The target is a GIY-YIG nuclease family protein from the Terrabacteria group; the sequence may be one domain of it.

Target sequence: MKGRVRGMEELLEKVNKLPEEPGVYLFKDDAGQVLYVGKAVSLRHRVRSYFQGSQSPKVLALLEKARDLAYIVTANEVEALVLEANLIKQHRPRYNVVLKDDKTYPY

The binder is a nanobody, numbered sequentially along the chain shown. Starting template: EVQLQASGGGLVQAGGSLRLSCAASRSISGFMFMGWYRQAPGKQRELVASIFRNGFKIYPDSVKGRFAISRDNAENTVYLQMNSLKPEDTAVYYCNTLVSLTEEFWGQGTQVTVSS

Predicted starting complex, target first:
Amino acid sequence: MKGRVRGMEELLEKVNKLPEEPGVYLFKDDAGQVLYVGKAVSLRHRVRSYFQGSQSPKVLALLEKARDLAYIVTANEVEALVLEANLIKQHRPRYNVVLKDDKTYPY
Amino acid sequence: EVQLQASGGGLVQAGGSLRLSCAASRSISGFMFMGWYRQAPGKQRELVASIFRNGFKIYPDSVKGRFAISRDNAENTVYLQMNSLKPEDTAVYYCNTLVSLTEEFWGQGTQVTVSS
């Protein structure tokens, strides 16, 4: 099955093309199911950080499943917050539950 | 239940090399990934390398080009080759895996000390 195992290299190419704009991003599996919804002040910087920084094991588990990335640019961070909440409610992504305490490092 | 046994730490001069091993008590072919983390005194634990089931690897910028993770499924072992070591690499190194989101396993730490 072509494409089944190449996920992260293709995902990284999409990440490098993300705009430096506020918005919401969605990690998807190979069946198109939404795994995780997050928001960002800069879509490019936030999503790239998943592949560059120190990541918890549960974030690595998300990356192991991720095969595709979608995003929506918003006018500002407030709009991104509202959109994120709506998309989480709509899709109920598994990893938003799993990563609830890992979304923002320390208090 | 999975047991992970990390070994290969020690004292080495700056510029030197070490190879860490993480042996698993069962087959690693089903693991989502194998990862190496390190923790220096007073610092947060940080990822230094991971290898995913499909062979893809992640390294943070601080070690990229110096560290290489590899895997031997027949030996149920993951290796971390550490080259061009610096004093700031001094830490306890831990290996880790997830079999599933509810089955997370960590090895005992192995001390790496890099003298200047």

All structures here are computed, and "stronger" or "weaker" reflects a predicted interface, not a measured affinity.

### Variant 1: F33L, R53Y, F56Y, L98F

All told, the F33L, R53Y, F56Y, L98F variant was predicted to bind the target much more weakly, so the template stayed as it was. In the template, CDR1 Phe33 lay against the target's Pro57, Leu60 and Ala61, CDR2 Arg53 formed a salt bridge with its Glu64, CDR2 Phe56 covered Met8 and Leu12, and CDR3 Leu98 touched Pro57. The variant gave no reliable placement to compare. R53Y gave up a positive charge facing Glu64, which may have contributed, but four mutations came together.

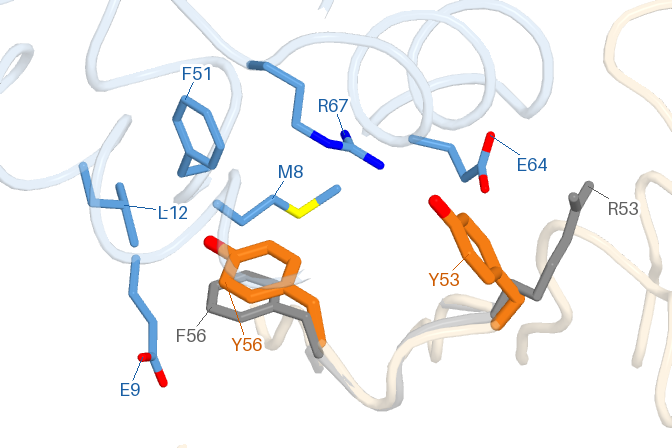
Close-up of F56Y and R53Y laid onto the earlier pose, with the old side chains in gray, the new ones in orange and target residues in blue, including Met8, Leu12 and Glu64. Here and below, any dashes link polar atoms that lie close in one sampled model; the text goes by what most predictions agree on, which may be fewer bonds.

### Variant 2: S50W, L101W

The likely effect of S50W with L101W was that binding got much weaker, by prediction, and neither mutation was kept. CDR2 Ser50 had only grazed the target's Leu60, while CDR3 Leu101 sat against Arg94, Tyr95 and Val98. No trustworthy bound pose came out for the variant. Both new side chains are far larger than the old ones, so crowding is a plausible reason.

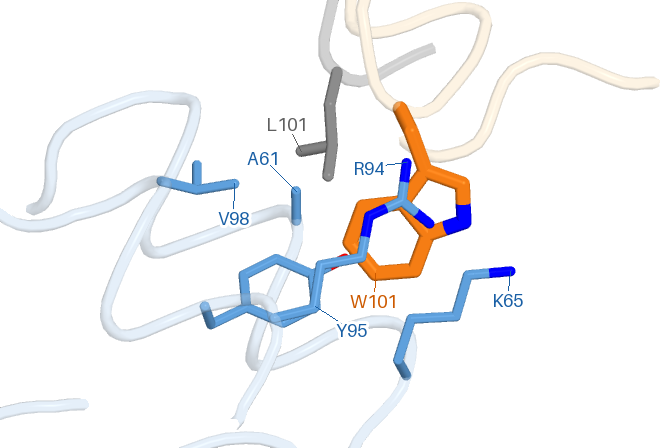
Close-up of L101W laid onto the earlier pose, with target residues Ala61, Lys65, Arg94, Tyr95 and Val98.

### Variant 3: F33S, F52Y

Here's what F33S and F52Y did to this binder: they lowered its predicted affinity by a large margin. The template was unchanged. Phe33 contacted the target's Pro57, Leu60 and Ala61; CDR2 Phe52 contacted Leu60, Leu63 and Glu64. The model couldn't place the variant with confidence. F33S probably hurt by swapping a large greasy side chain for a small polar one at a mostly nonpolar patch, though F52Y was never separated from it.

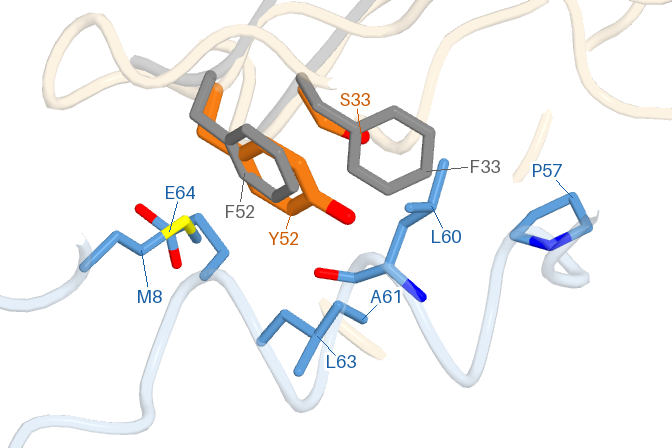
Close-up of F52Y and F33S laid onto the earlier pose, with target residues including Pro57, Leu60, Ala61 and Leu63.

### Variant 4: R53L, N54T, F56M, I58L

With the template as the baseline, R53L, N54T, F56M and I58L lowered predicted affinity for the target, and none was carried forward. All four sit in CDR2, and the binder shifted on the target. Leu53 lost the salt bridge to the target's Glu64 and touched nothing steadily. Thr54 gained a hydrogen bond to Glu64, Met56 moved from Met8 and Leu12 to Val5 and Glu64, and Leu58 swapped Phe51 for Gly3. CDR1 Met32 also lost its contacts with Ala61, Glu64 and Lys65. Losing the charge pairing at position 53 is one likely factor.

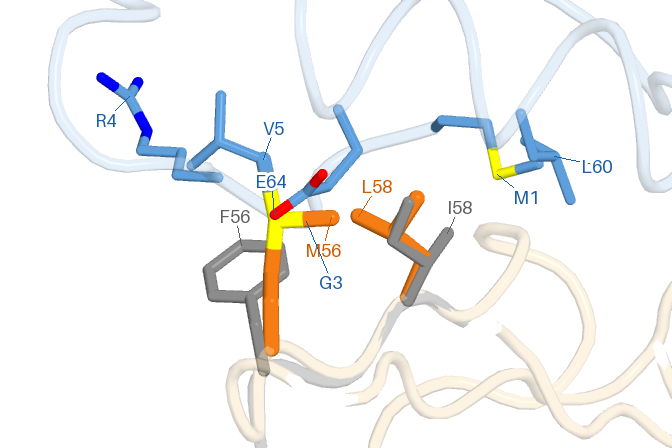
Close-up of F56M and I58L, with the old binder laid onto the new pose and target residues including Gly3, Val5, Leu60 and Glu64.

### Variant 5: F56W, Y59P

All told, the F56W, Y59P variant was predicted to bind the target much more weakly, and the template held. Phe56 had been packed on the target's Met8 and Leu12, while CDR2 Tyr59 only brushed Phe51 and Gln52. The prediction offered no dependable pose. Trp is bulkier than Phe and Pro is conformationally restricted, so either could have disturbed CDR2; the pair can't be split.

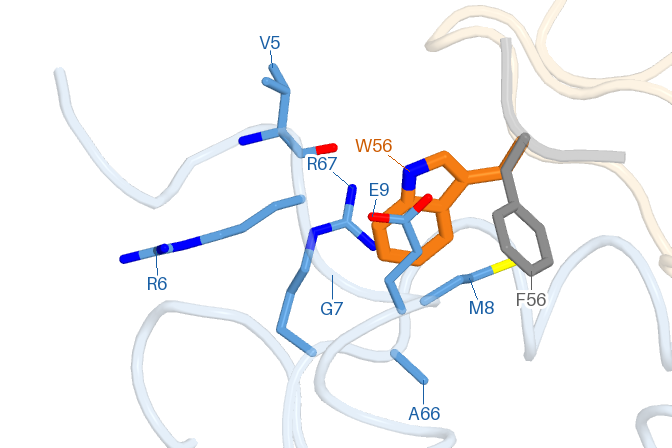
Close-up of F56W laid onto the earlier pose, with target residues including Val5, Met8, Ala66 and Arg67.

### Variant 6: R53K, L98D

The likely effect of R53K with L98D was that binding got much weaker, again as a prediction, so both were dropped. Arg53 had its salt bridge to the target's Glu64, and Leu98 rested on Pro57. The new contacts were too uncertain to read. Lys keeps the positive charge, whereas L98D puts a charge where a nonpolar side chain met a proline, which makes L98D the likelier culprit, but not a proven one.

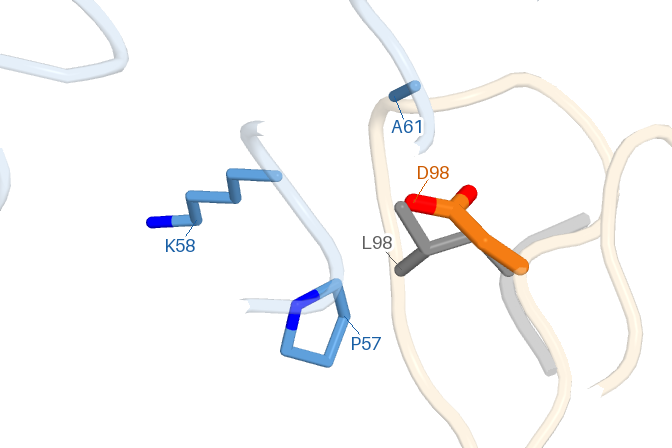
Close-up of L98D laid onto the earlier pose, with target residues Pro57, Lys58 and Ala61.

### Variant 7: F33G, L98G

Here's what F33G and L98G did to this binder: they cut its predicted affinity sharply, leaving the template in place. Phe33 had covered the target's Pro57, Leu60 and Ala61, and Leu98 had covered Pro57. No well-defined complex emerged. Glycine has no side chain to bury, so lost nonpolar contact in CDR1 and CDR3 is the probable reason.

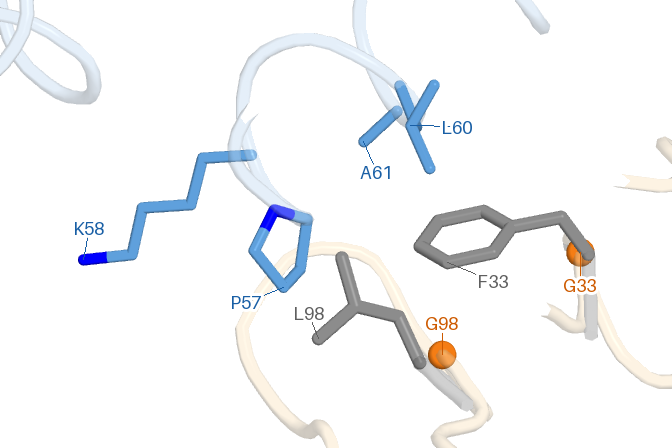
Close-up of F33G and L98G laid onto the earlier pose, with target residues Pro57, Lys58, Leu60 and Ala61.

### Variant 8: L98F, L101V

With the template as the baseline, L98F and L101V greatly lowered predicted affinity for the target, and neither was kept. Both are in CDR3: Leu98 touched the target's Pro57, and Leu101 touched Arg94, Tyr95 and Val98. The variant's own contacts couldn't be resolved. Both changes keep the loop nonpolar, so polarity doesn't explain the drop; a poor fit in size is possible.

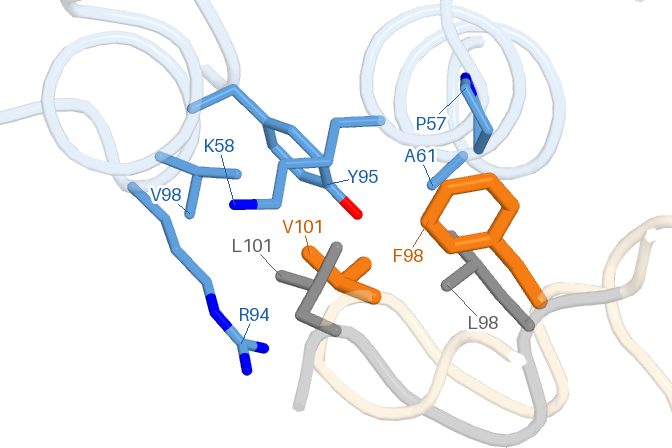
Close-up of L101V and L98F laid onto the earlier pose, with target residues including Pro57, Arg94, Tyr95 and Val98.

### Variant 9: F52L, L101E

All told, the F52L, L101E variant was predicted to bind the target more strongly, and both mutations went into the template. In CDR3, Glu101 kept contact with the target's Arg94 and Tyr95, adding a salt bridge to Arg94 and a hydrogen bond to Tyr95. In CDR2, Leu52 still touched Leu63 and Glu64 but lost Leu60. The opposite charges of Glu101 and Arg94 probably helped, though F52L wasn't tested apart.

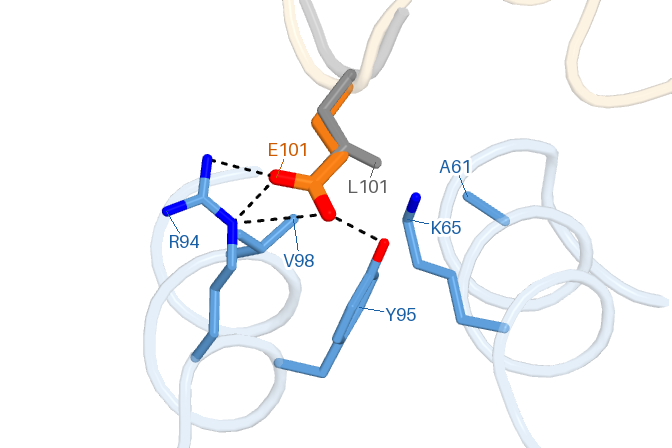
Close-up of L101E, with target residues Ala61, Lys65, Arg94, Tyr95 and Val98.

### Variant 10: N54R, F56Y

The likely effect of N54R with F56Y was that binding got stronger, by prediction, and both joined the template. Asn54 in CDR2 had hardly met the target. Arg54 formed a salt bridge with the target's Glu64, its side chain hydrogen-bonded to the backbone of Leu63 and Ala66, and it packed on Met8, despite sitting near the like-charged Arg67. Tyr56 kept Phe56's contacts with Met8, Leu12 and Phe51. The new contacts point to N54R as the main source of the gain, but that's an inference.

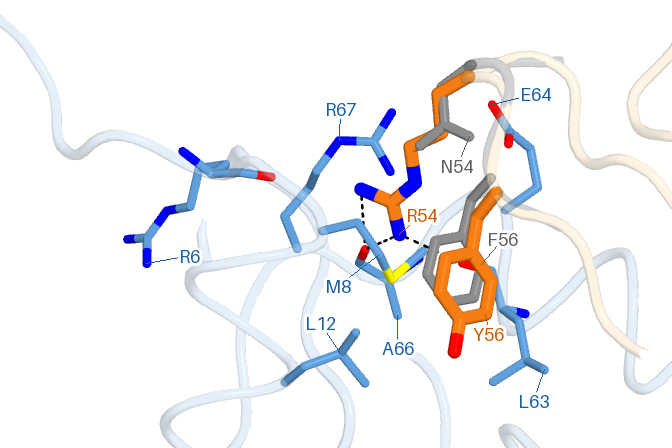
Close-up of N54R and F56Y, with target residues including Met8, Leu12, Leu63, Glu64 and Arg67.

### Variant 11: F33L, R54E, Y59F, L98V

Here's what F33L, R54E, Y59F and L98V did to this binder: they lowered its predicted affinity, and the template didn't change. Glu54 kept just one hydrogen bond, to the backbone of the target's Met8, and lost the salt bridge to Glu64. Leu33 traded Pro57 for Ala61, Val98 held Pro57 but lost Lys58, and Phe59 had no steady contact. R54E put a negative charge where a positive one had paired with Glu64, a likely part of the loss.

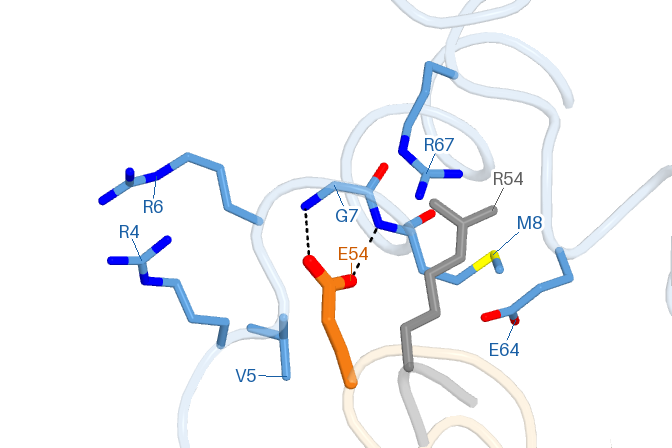
Close-up of R54E, with target residues including Met8, Glu64 and Arg67.

### Variant 12: F33V, L52F, R54N, E101L

With the template as the baseline, F33V, L52F, R54N and E101L greatly lowered predicted affinity for the target, so all four were discarded. Three of them restored the starting residues at 52, 54 and 101. Arg54 had paired with the target's Glu64, and Glu101 with Lys65 and Arg94; Leu52 and Phe33 both touched Leu60. The result had no pose worth interpreting. Removing two charged partners at once is a reasonable explanation, with F33V's share unknown.

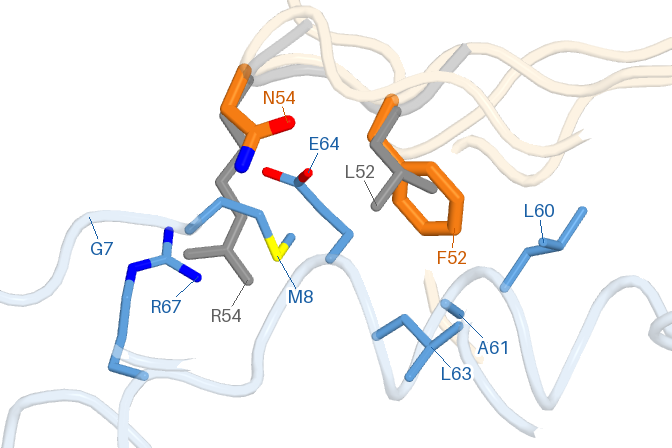
Close-up of R54N and L52F laid onto the earlier pose, with target residues including Met8, Leu60, Leu63, Glu64 and Arg67.

### Variant 13: F33W, Y59F

All told, the F33W, Y59F variant was predicted to bind the target much more weakly, and the template stood. Phe33 had contacted the target's Pro57 and Leu60, and Tyr59 had only skimmed Gln52 and Gly53. The modelled complex was too uncertain to yield contacts. Trp's extra bulk in CDR1 may not fit, but Y59F came along with it.

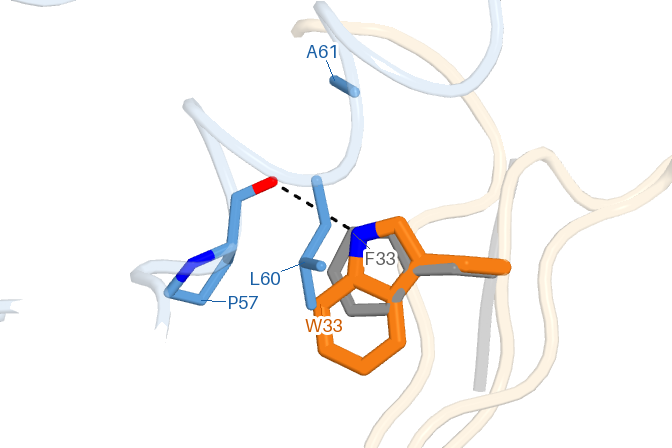
Close-up of F33W, with target residues Pro57, Leu60 and Ala61.

### Variant 14: M32I, F33L, S50A, E101D

The likely effect of M32I, F33L, S50A and E101D together was that binding got much weaker, by prediction, and the template was retained. Yet most contacts survived. Ile32 exchanged the target's Lys65 for Glu64, Leu33 kept Pro57 and Leu60, and Ala50 nearly lost Leu60. Asp101 still paired with Arg94 but no longer with Lys65. Asp is shorter than Glu, which may explain that last loss; the contacts don't account for so large a drop.

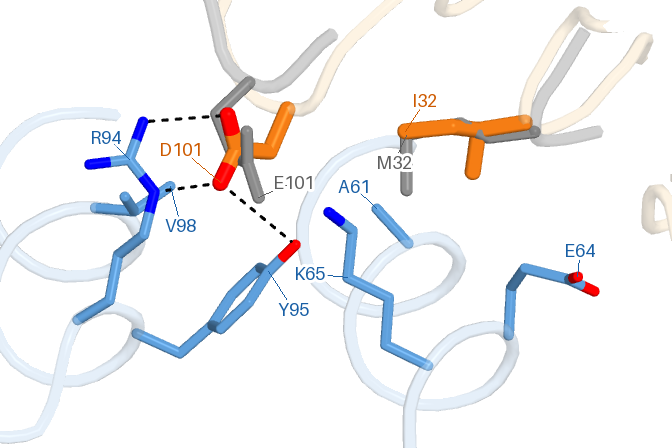
Close-up of E101D and M32I, with target residues including Ala61, Glu64, Lys65 and Arg94.

### Variant 15: L52P, R53Q, Y56Q, E101D

Here's what L52P, R53Q, Y56Q and E101D did to this binder: they lowered its predicted affinity by a large margin, and none was adopted. The pose shifted, and the three new CDR2 residues lost all steady contact with the target, including Leu60 and Leu63 at position 52, Glu64 at 53, and Met8 and Leu12 at 56. Asp101 kept its salt bridges to Lys65 and Arg94. The loss of nonpolar contact in CDR2 is therefore a better explanation than E101D.

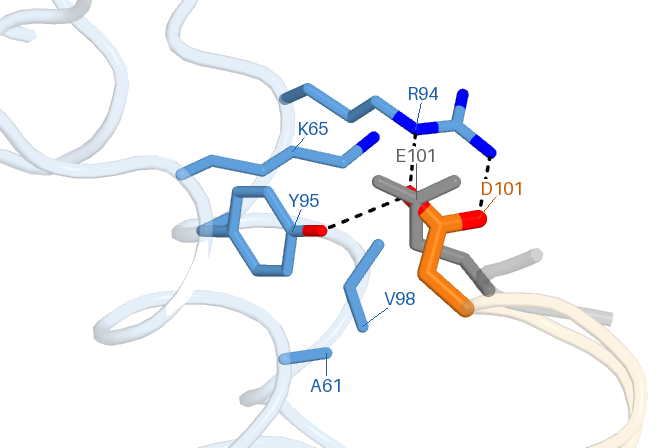
Close-up of E101D, with target residues Ala61, Lys65, Arg94, Tyr95 and Val98.

### Variant 16: S50L, L52A, I58K, E104S

With the template as the baseline, S50L, L52A, I58K and E104S greatly lowered predicted affinity for the target, and the template was untouched. Before the change, Ser50 and Leu52 met the target's Leu60, CDR2 Ile58 met Gln52, and CDR3 Glu104 met Pro57. Nothing firm could be read from the new model. L52A leaves less nonpolar surface to bury, one possible cause among four.

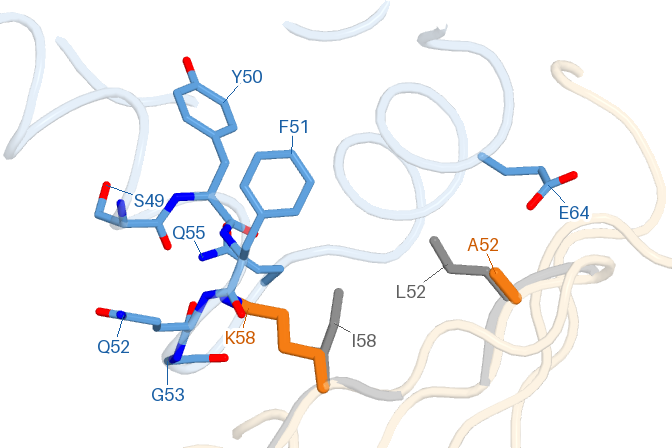
Close-up of I58K and L52A laid onto the earlier pose, with target residues including Tyr50, Phe51, Gln52 and Glu64.

### Variant 17: L52I, R53K, Y56F, E101D

All told, the L52I, R53K, Y56F, E101D variant was predicted to bind the target much more weakly, so the template carried on unchanged. Lys53 and Phe56 kept their predecessors' contacts. Ile52 lost the target's Leu63, and Asp101 kept the salt bridge to Arg94 but lost the one to Lys65. These are conservative swaps with modest contact losses, which don't explain the size of the drop.

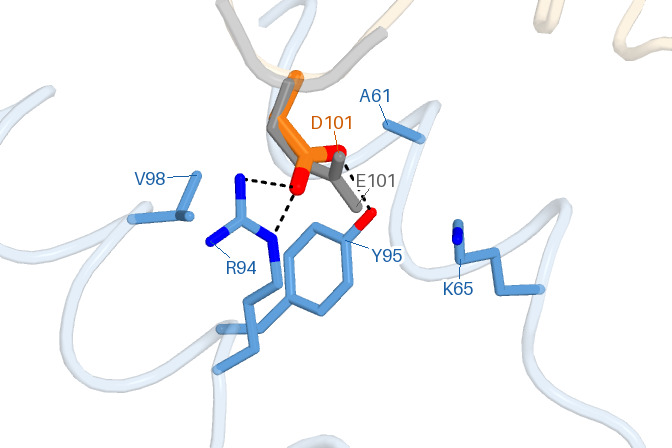
Close-up of E101D, with target residues Ala61, Lys65, Arg94, Tyr95 and Val98.

### Variant 18: M32L, L98V, S100E, T102V

The likely effect of M32L, L98V, S100E and T102V was that binding got stronger, by prediction, and all four entered the template. Leu32 held the target's Ala61 and Lys65 and added Glu64. In CDR3, Val98 swapped Lys58 for Ala61 while keeping Pro57, and Val102 gained Val98 of the target. Glu100 made no steady contact. Extra nonpolar contact is the likely theme, without a clear lead mutation.

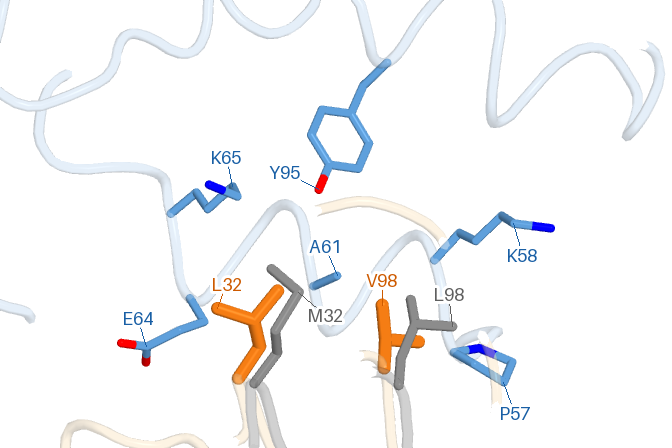
Close-up of M32L and L98V, with target residues including Pro57, Ala61, Glu64 and Lys65.

### Variant 19: F33V, I58L, V99D, E101S

Here's what F33V, I58L, V99D and E101S did to this binder: they raised its predicted affinity, and all four were kept. Val33 held the target's Leu60 and Ala61 but let go of Pro57. Leu58 kept Phe51 and lost Gln52, and Asp99 touched nothing steadily. Ser101 gave up the salt bridge to Arg94 for a backbone hydrogen bond to the same residue, while Val102 gained Lys58 and Tyr95. With contacts both lost and gained, the reason for the improvement isn't clear.

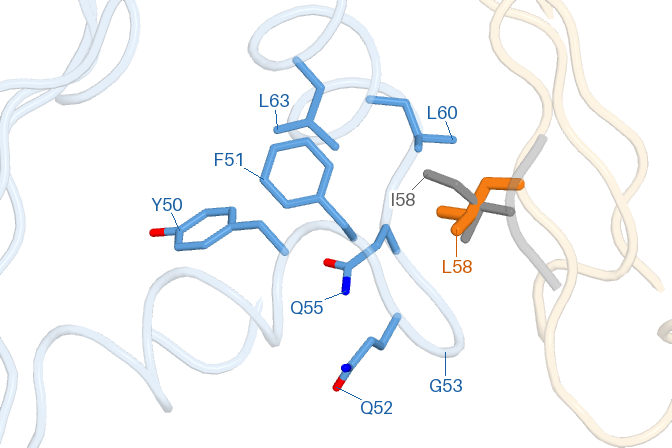
Close-up of I58L, with target residues including Phe51, Gln52, Leu60 and Leu63.

This last variant was the best overall, with predicted binding much stronger than the starting design's: EVQLQASGGGLVQAGGSLRLSCAASRSISGFLVMGWYRQAPGKQRELVASILRRGYKLYPDSVKGRFAISRDNAENTVYLQMNSLKPEDTAVYYCNTVDESVEEFWGQGTQVTVSS

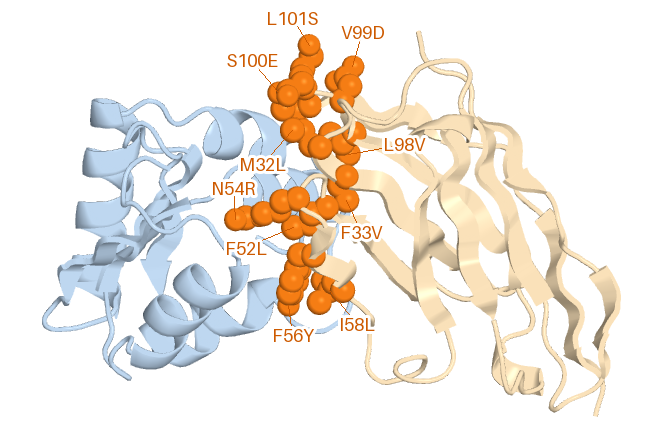
The whole final complex, with the target in pale blue, the binder in pale orange and the side chains that differ from the start as orange spheres.

### What this target wants from a binder

The predictions favor a nonpolar core facing the target's Pro57, Leu60, Ala61 and Leu63, filled by binder positions 32, 33, 52 and 98. Leu fits at 32 and 52, and Val at 98. Position 33 is less settled: Val was in one losing and one winning set, while Ser, Gly, Trp and Leu appeared only in losing ones. At 52, every replacement for Leu came in a losing set.

Beside that core, the target's Glu64 favors positive charge. Arg at 54 has the best support, since Glu or Asn there went with losses. Keep Arg at 53 too, as no replacement was in a winning set. Tyr at 56 suits Met8 and Leu12; Trp, Met, Gln and Phe all came with losses. Leu at 58 is acceptable, but its record is mixed.

Near Lys65 and Arg94, position 101 improved first with Glu and later with Ser, so a salt bridge there isn't essential. In the final model, Glu100 pairs with Lys65 instead. Avoid Asp or Gly at 98, Pro in CDR2, and bulky Trp at 33, 50, 56 or 101. Most of these mutations were tested in groups, so treat each as a lead, not a rule.